# Reading a nanobody interface, mutation by mutation

The starting design is a nanobody (VHH) that lies across a mostly helical face of its target, the electron transfer flavoprotein regulatory factor 1 homolog from Eumetazoa. All structures and binding outcomes here are computed predictions, not measurements.

Target: MSQLRSKVISLYKHLQYLGREYPGLNGPQKFRKQIHDAFMNHKDEQDPKKIVALLAQGRYLAKEVEALYSLKKYRSVKQRYSYND

Starting nanobody: QVQLQESGGGLVQAGGSLRLSCAASGTTFIINRMGWYRQAPGKEREFVAAITIAGRTDYADSVKGRFTISRDNAKNTVYLQMNSLKPEDTAVYYCAVDRLYPLFGPNKTYWGQGTQVTVSS

Computed backbone of the complex, before any changes:
Amino acid sequence: MSQLRSKVISLYKHLQYLGREYPGLNGPQKFRKQIHDAFMNHKDEQDPKKIVALLAQGRYLAKEVEALYSLKKYRSVKQRYSYND
Amino acid sequence: QVQLQESGGGLVQAGGSLRLSCAASGTTFIINRMGWYRQAPGKEREFVAAITIAGRTDYADSVKGRFTISRDNAKNTVYLQMNSLKPEDTAVYYCAVDRLYPLFGPNKTYWGQGTQVTVSS
Repeated sequence: MSQLRSKVISLYKHLQYLGREYPGLNGPQKFRKQIHDAFMNHKDEQDPKKIVALLAQGRYLAKEVEALYSLKKYRSVKQRYSYND
Repeated sequence: QVQLQESGGGLVQAGGSLRLSCAASGTTFIINRMGWYRQAPGKEREFVAAITIAGRTDYADSVKGRFTISRDNAKNTVYLQMNSLKPEDTAVYYCAVDRLYPLFGPNKTYWGQGTQVTVSS
């Protein structure tokens, strides 16, 4: 149980960090709130199988957001150093 | 609670093009798989296309190469560019936003009201 709780806290912190650059009007604030509300909704979950499944889904979410940011970084770097043809 | 606003349907001749748009708003902001389904009269609703937040796309075989889905994450808006339209594409097109992460609650699909696309010969 304490190992799973440590992993839950670590995932929460990671998702909150990723939310800092989420796009859109008030994107970081909306991302942070939705993550906070989701974790609070599951705070009393005691079934290890359900906790592991929720962790897996949260990690998949993190991967999707990281992929979004990697694409944005690539396009930003290309524009910075590119000239019109 | 998610609200979906669709636009862009209409009447078009075969071989023509239409672009559908759907803007999502409400309390579910993050990580919706956005997409389109369609339903012709007397038929079951069928999958057309979907796109994830990272830009991964999926298409029904019947529309591959003719339809292109895209997404603006800043606006939570999904688009469907429909080219080379055929009479069999005639249907009501529904915007769909999926909450596929039980982290955010039970899996649920949110549906728009639908927009009519009619392709005449």

Numbering is sequential along each chain, with no antibody scheme applied. In CDR1, I30 rests against target Y22, F31 and Q34, and I31 against target L61. In CDR2, T52, I53 and R56 gather around target E64. CDR3 residues 101 to 104 cover a patch that includes target I35, A38, F39, H42, Q57 and Y60.

Every mutation is in the binder. Each variant is built on and compared with the reference, the best design so far.

## 1. R56H, Y101N, P102I, L103P

What do these mutations do to binding? They are predicted to impair it, and the starting design remains the reference.

Binder R56 forms a salt bridge with target E64, which a shorter, mostly neutral histidine is unlikely to keep. Binder L103 hydrogen-bonds through its backbone to target H42 and Q57, and proline has no amide hydrogen to donate. Either change could matter, but the variant has no reliable pose in which to check.

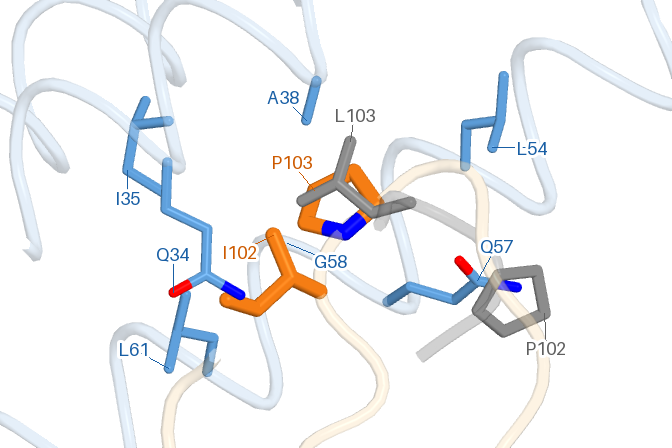
L103P and P102I near target A38, L54 and Q57, with old side chains gray, new ones orange and target residues blue. The close-ups each come from a single predicted structure, whose polar contacts are dashed; a bond that most other predictions lack is treated as absent in the text.

## 2. I31V, T52V, Y101N, F104L

With these mutations, would the complex be more or less stable? Less stable, the prediction says, and its arrangement is uncertain.

Binder F104 lies against target Q34, I35, A38 and L61, a surface leucine may cover less fully. T52V removes the hydroxyl that bonds to target E64, while I31V and Y101N shrink the side chains touching target L61 and Y60.

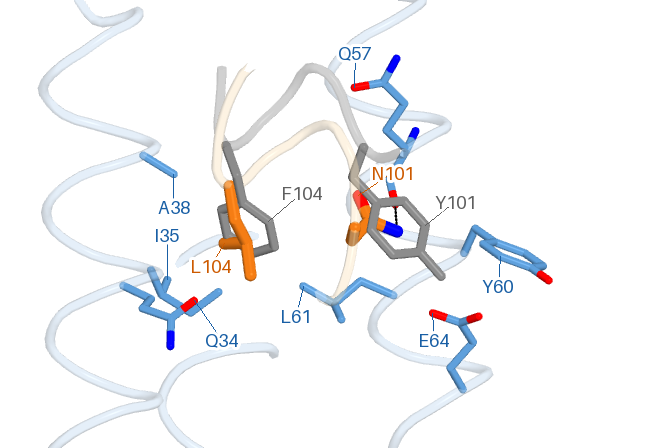
F104L and Y101N beside target I35, A38, Y60 and L61.

## 3. F29L, I30M, Y101R, L103V

Would binding suffer from these mutations? Yes, it is expected to, and no dependable placement emerges.

Binder F29 only grazes target Q34, but I30 is well seated and L103 reaches target A38 and F39. Flexible methionine and shorter valine may fit those sites poorly. Y101R also puts a charge where an aromatic ring meets target Y60.

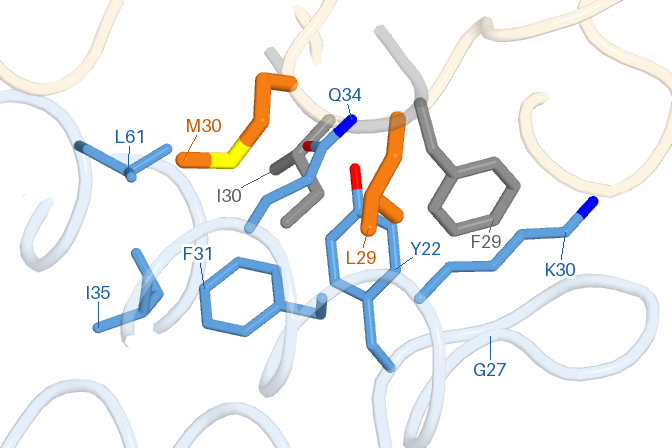
I30M and F29L near target Y22, F31 and Q34.

## 4. I30V, I31F

How does this pair affect binding? Predicted binding is about unchanged, so the reference stays.

Binder V30 keeps contact with target F31 but loses Y22 and Q34. The new phenylalanine finds no steady partner, and binder L103 loses its backbone bond to target Q57. A new contact between framework N73 and target L68 may offset these losses.

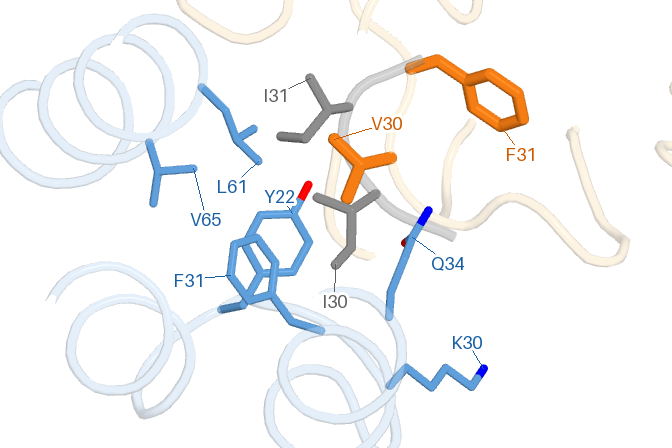
I30V and I31F near target Y22, F31 and L61.

## 5. T28S, I31L, R56K, L103K

Would these mutations make the complex more or less stable? Less stable in the model, with no clear pose.

L103K brings a charge to the nonpolar surface of target A38 and F39, a plausible cost. R56K keeps its charge but shortens the reach toward target E64. The two CDR1 changes are chemically mild.

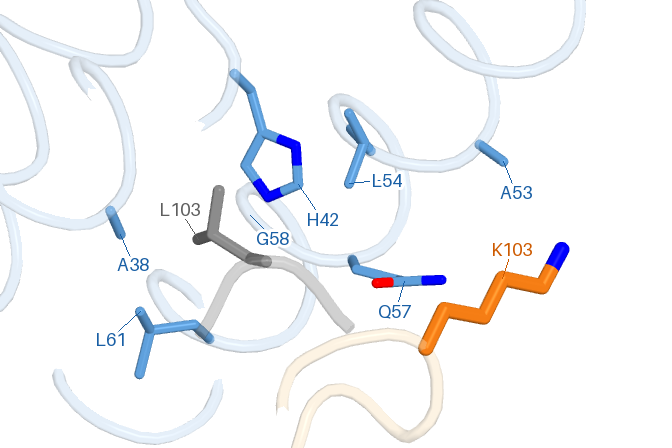
L103K overlaid on the reference pose, near target A38, H42 and L54.

## 6. T28N, F29D, P102V

Does binding suffer here? Yes, it is predicted to weaken, and the docking is unresolved.

Binder P102 touches target Q57 and bonds through its backbone to target H42, a geometry that branched valine may disturb. Binder T28 and F29 merely brush target Q34, so their contacts explain little, though trading a ring for a charge could reshape CDR1.

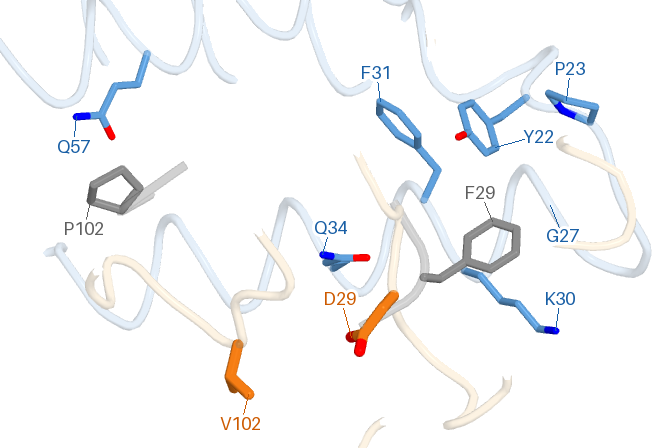
P102V and F29D overlaid on the reference pose, with target Y22, Q34 and Q57.

## 7. F29W, I31L, A54P, F104Y

What happens to binding with this set? Modelled binding worsens, leaving no trustworthy pose.

F104Y adds a hydroxyl near target I35, A38 and L61, where it may lack a partner. A54P constrains the CDR2 backbone near target E64, and F29W adds bulk at the edge of the interface. These effects cannot be separated.

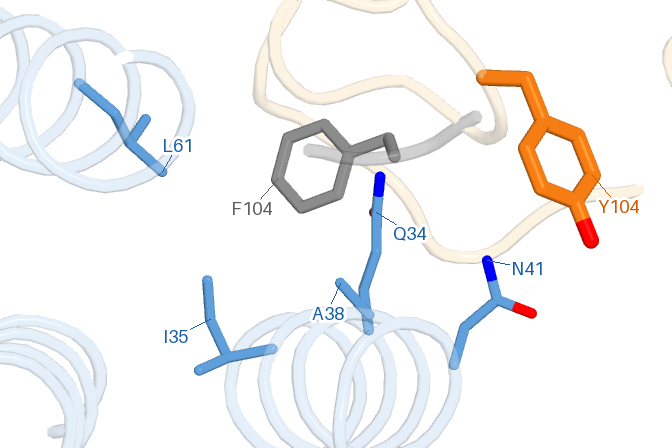
F104Y overlaid on the reference pose, near target I35, A38 and L61.

## 8. Y101G, L103I, F104L

Is the complex more or less stable with these mutations? It is predicted to be less stable, with the binder's position in doubt.

Y101G removes the ring touching target Y60. Binder positions 103 and 104 stay hydrophobic but change shape, which hints that hydrophobicity alone is not enough around target A38.

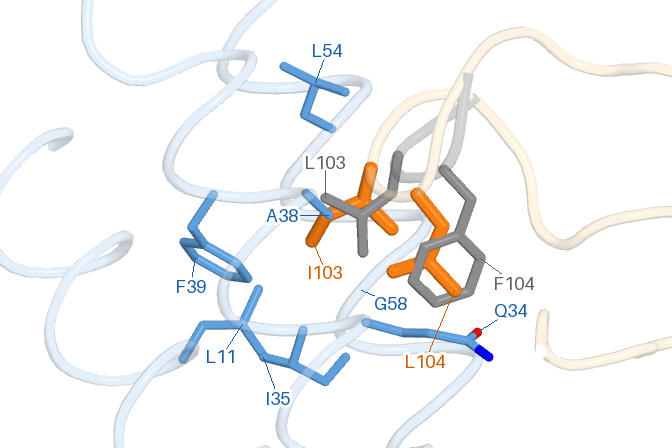
L103I and F104L near target I35, A38 and F39.

## 9. A54S, P102G

Would this pair hurt binding? No, predicted binding improves, and the variant becomes the reference.

Binder A54 only skims the target helix. Serine settles against target E64 and A67 and hydrogen-bonds to E64 through both side chain and backbone. Binder G102 keeps just a light touch on target H42 and Q57, and L103 loses target F39. The new bonds may outweigh those losses, or glycine may relax CDR3.

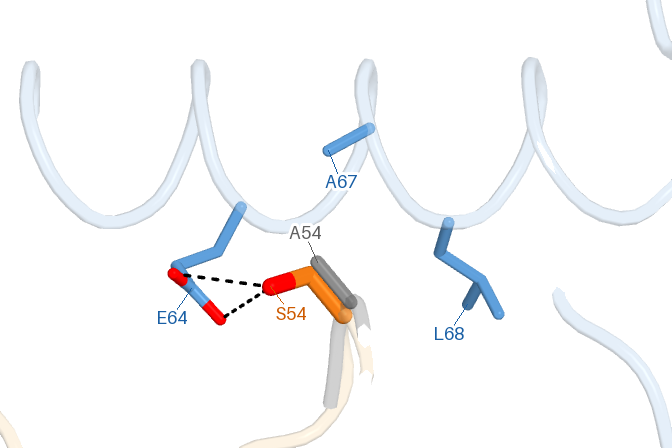
A54S beside target E64, A67 and L68.

## 10. S54V, L103V

What do these valines do to binding? They are predicted to impair it severely, and no credible pose remains.

S54V removes the hydroxyl bonded to target E64 and adds bulk close to the helix. L103V shortens the side chain lying against target A38 and Q57. Either could account for the drop.

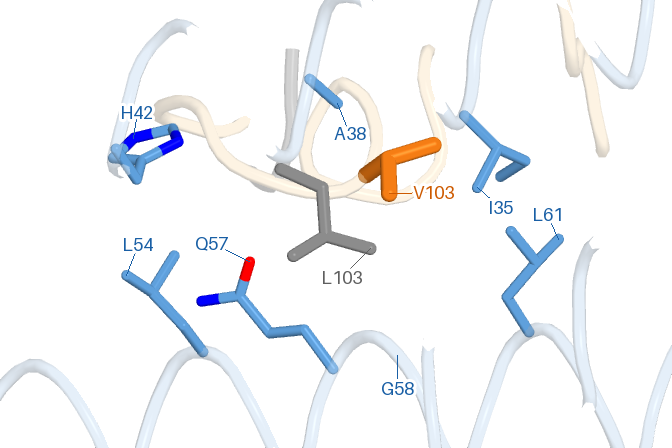
L103V near target A38, H42 and Q57.

## 11. I31L, I53M, Y101N

Would the complex be more or less stable with this trio? More stable, by prediction, and all three mutations carry forward.

Binder I31 has no steady contact in the reference, whereas L31 nestles among target Y22, L61, E64 and V65 and bonds to Y22 through its backbone. Binder position 53 shifts from target E64 to L68, a natural partner for methionine. Binder N101 bonds to the backbone of target Q57, a residue the tyrosine only grazed.

Elsewhere, binder T28 gains a bond to target K30 and L103 regains target F39, while binder T52 and S54 lose their bonds to E64. I31L and Y101N also appear in weaker variants, so their value may depend on the accompanying mutations.

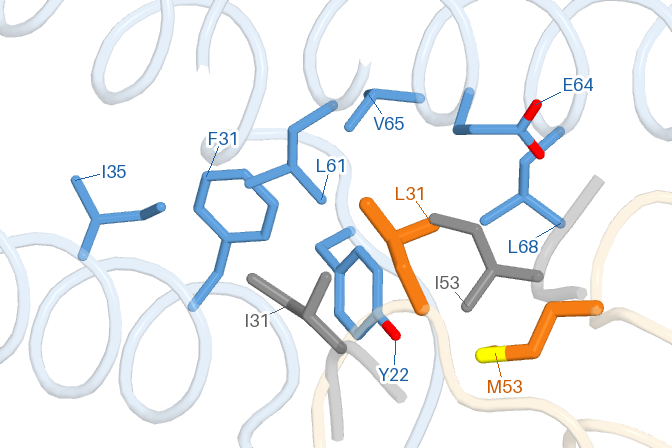
I31L and I53M near target Y22, L61, V65 and L68.

## 12. T27R, T28V, S54D, F104Y

Would binding suffer with these changes? Yes, badly, according to the prediction, which cannot place the binder reliably.

T28V removes the hydroxyl bonded to target K30. S54D puts a negative charge beside target A67 and near acidic E64, inviting repulsion. F104Y again brings a polar group to a largely nonpolar patch.

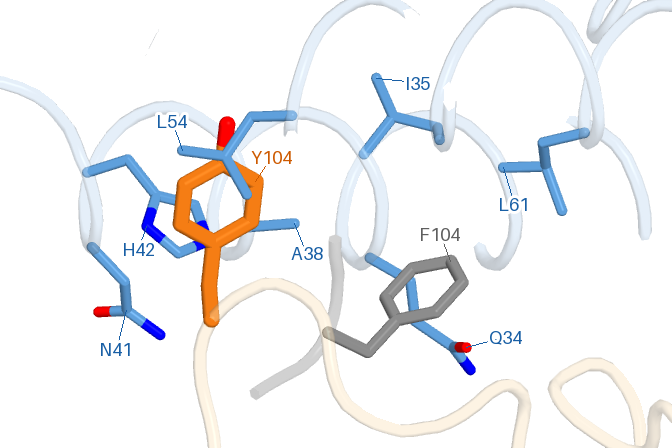
F104Y overlaid on the reference pose, near target Q34, I35 and A38.

## 13. T27Q, L31M, S54A, D98E

What do these mutations mean for binding? They are predicted to enhance it, giving a new reference.

Binder M31 gives up target Y22, keeps L61, E64 and V65, and reaches L68. Its longer chain may suit this hydrophobic stretch, though it is not tested alone. Alanine at binder position 54 keeps the contact with target A67, and the serine had already lost its bonds to E64. Binder Q27 and E98 make no steady contacts.

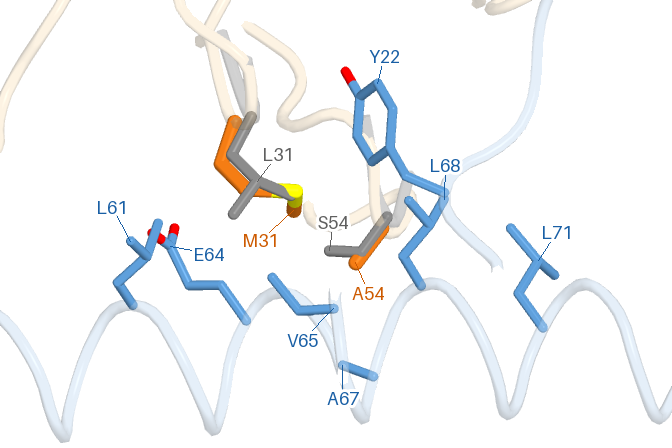
L31M and S54A near target L61, V65, A67 and L68.

## 14. L100I, N101H, L103S

Do these mutations leave the complex more or less stable? Far less stable in the model, with no settled pose.

Serine offers little to replace binder L103 against target F39. Histidine may not reproduce the bond from binder N101 to the backbone of target Q57. Binder L100 has only a marginal contact to lose.

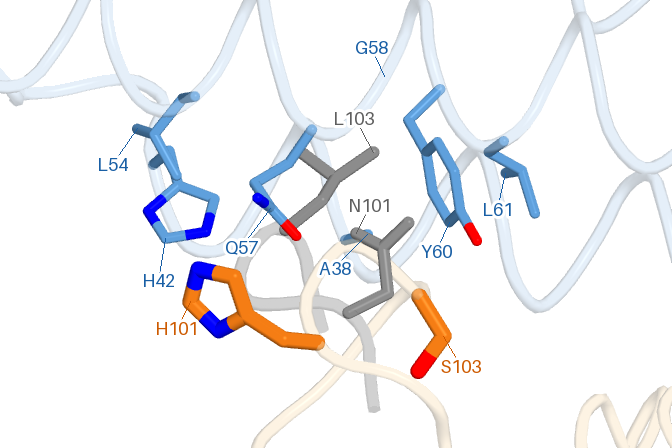
L103S and N101H overlaid on the reference pose, near target H42, Q57 and Y60.

## 15. F29L, L103Y, F104Y

Would this set harm binding? Yes, a large loss is predicted, and the pose is unreliable.

Tyrosine at binder position 103 may crowd target F39 and disturb the backbone bond to target H42. F104Y adds another hydroxyl next door, while F29L alters a residue that only skirts target Q34 and L61.

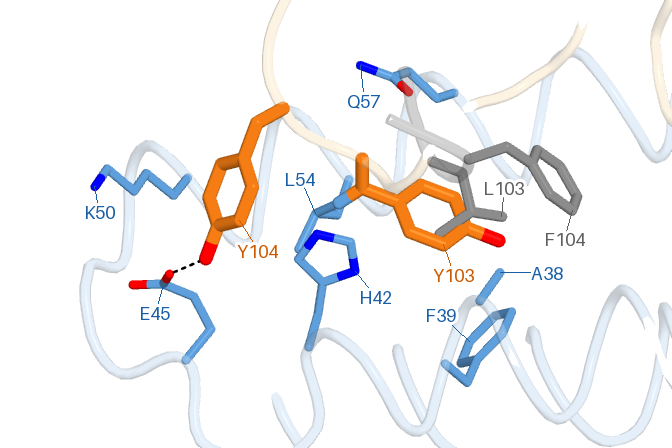
L103Y and F104Y near target A38, F39 and H42.

## 16. T28L, F29W, L103R

How does binding respond to these mutations? It is expected to fall sharply, with no convincing pose.

Leucine cannot make the side-chain bond from binder T28 to target K30. Arginine brings length and charge to the site beside target F39, and tryptophan enlarges a peripheral CDR1 residue.

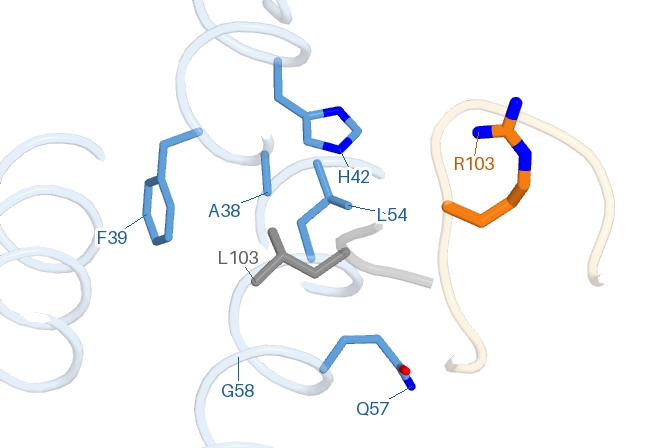
L103R overlaid on the reference pose, near target A38, F39 and H42.

## What this target wants

Variant 13 is the best design, with a confidently modelled interface and far better predicted binding than the start. It carries T27Q, I31M, I53M, D98E, Y101N and P102G.

Final nanobody: QVQLQESGGGLVQAGGSLRLSCAASGQTFIMNRMGWYRQAPGKEREFVAAITMAGRTDYADSVKGRFTISRDNAKNTVYLQMNSLKPEDTAVYYCAVERLNGLFGPNKTYWGQGTQVTVSS

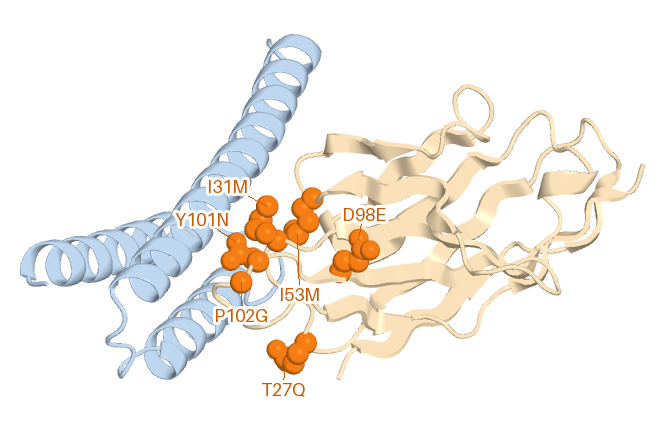
The whole final complex, with the target pale blue, the binder pale orange and side chains that differ from the start as orange spheres.

The predictions favor a hydrophobic CDR3 anchor: binder L103 against target F39, its backbone bonded to H42, and binder F104 against target Q34, I35, A38 and L61. Every variant altering either residue fares worse, though always alongside other mutations. Just before them, binder N101 and G102 hydrogen-bond to target Q57.

In CDR1, they favor the T28 hydroxyl for target K30, I30 against target Y22, F31 and I35, and a flexible hydrophobe such as M31 along target L61, V65 and L68. In CDR2, they favor positive R56 for target E64 and Y60, alanine or serine at position 54 beside target A67, and M53, which ends up against target Y22.

On this combined evidence, the predictions argue against charge or altered shape at binder position 103, leucine or tyrosine at 104, branched side chains at 102, and valine, proline or aspartate at 54.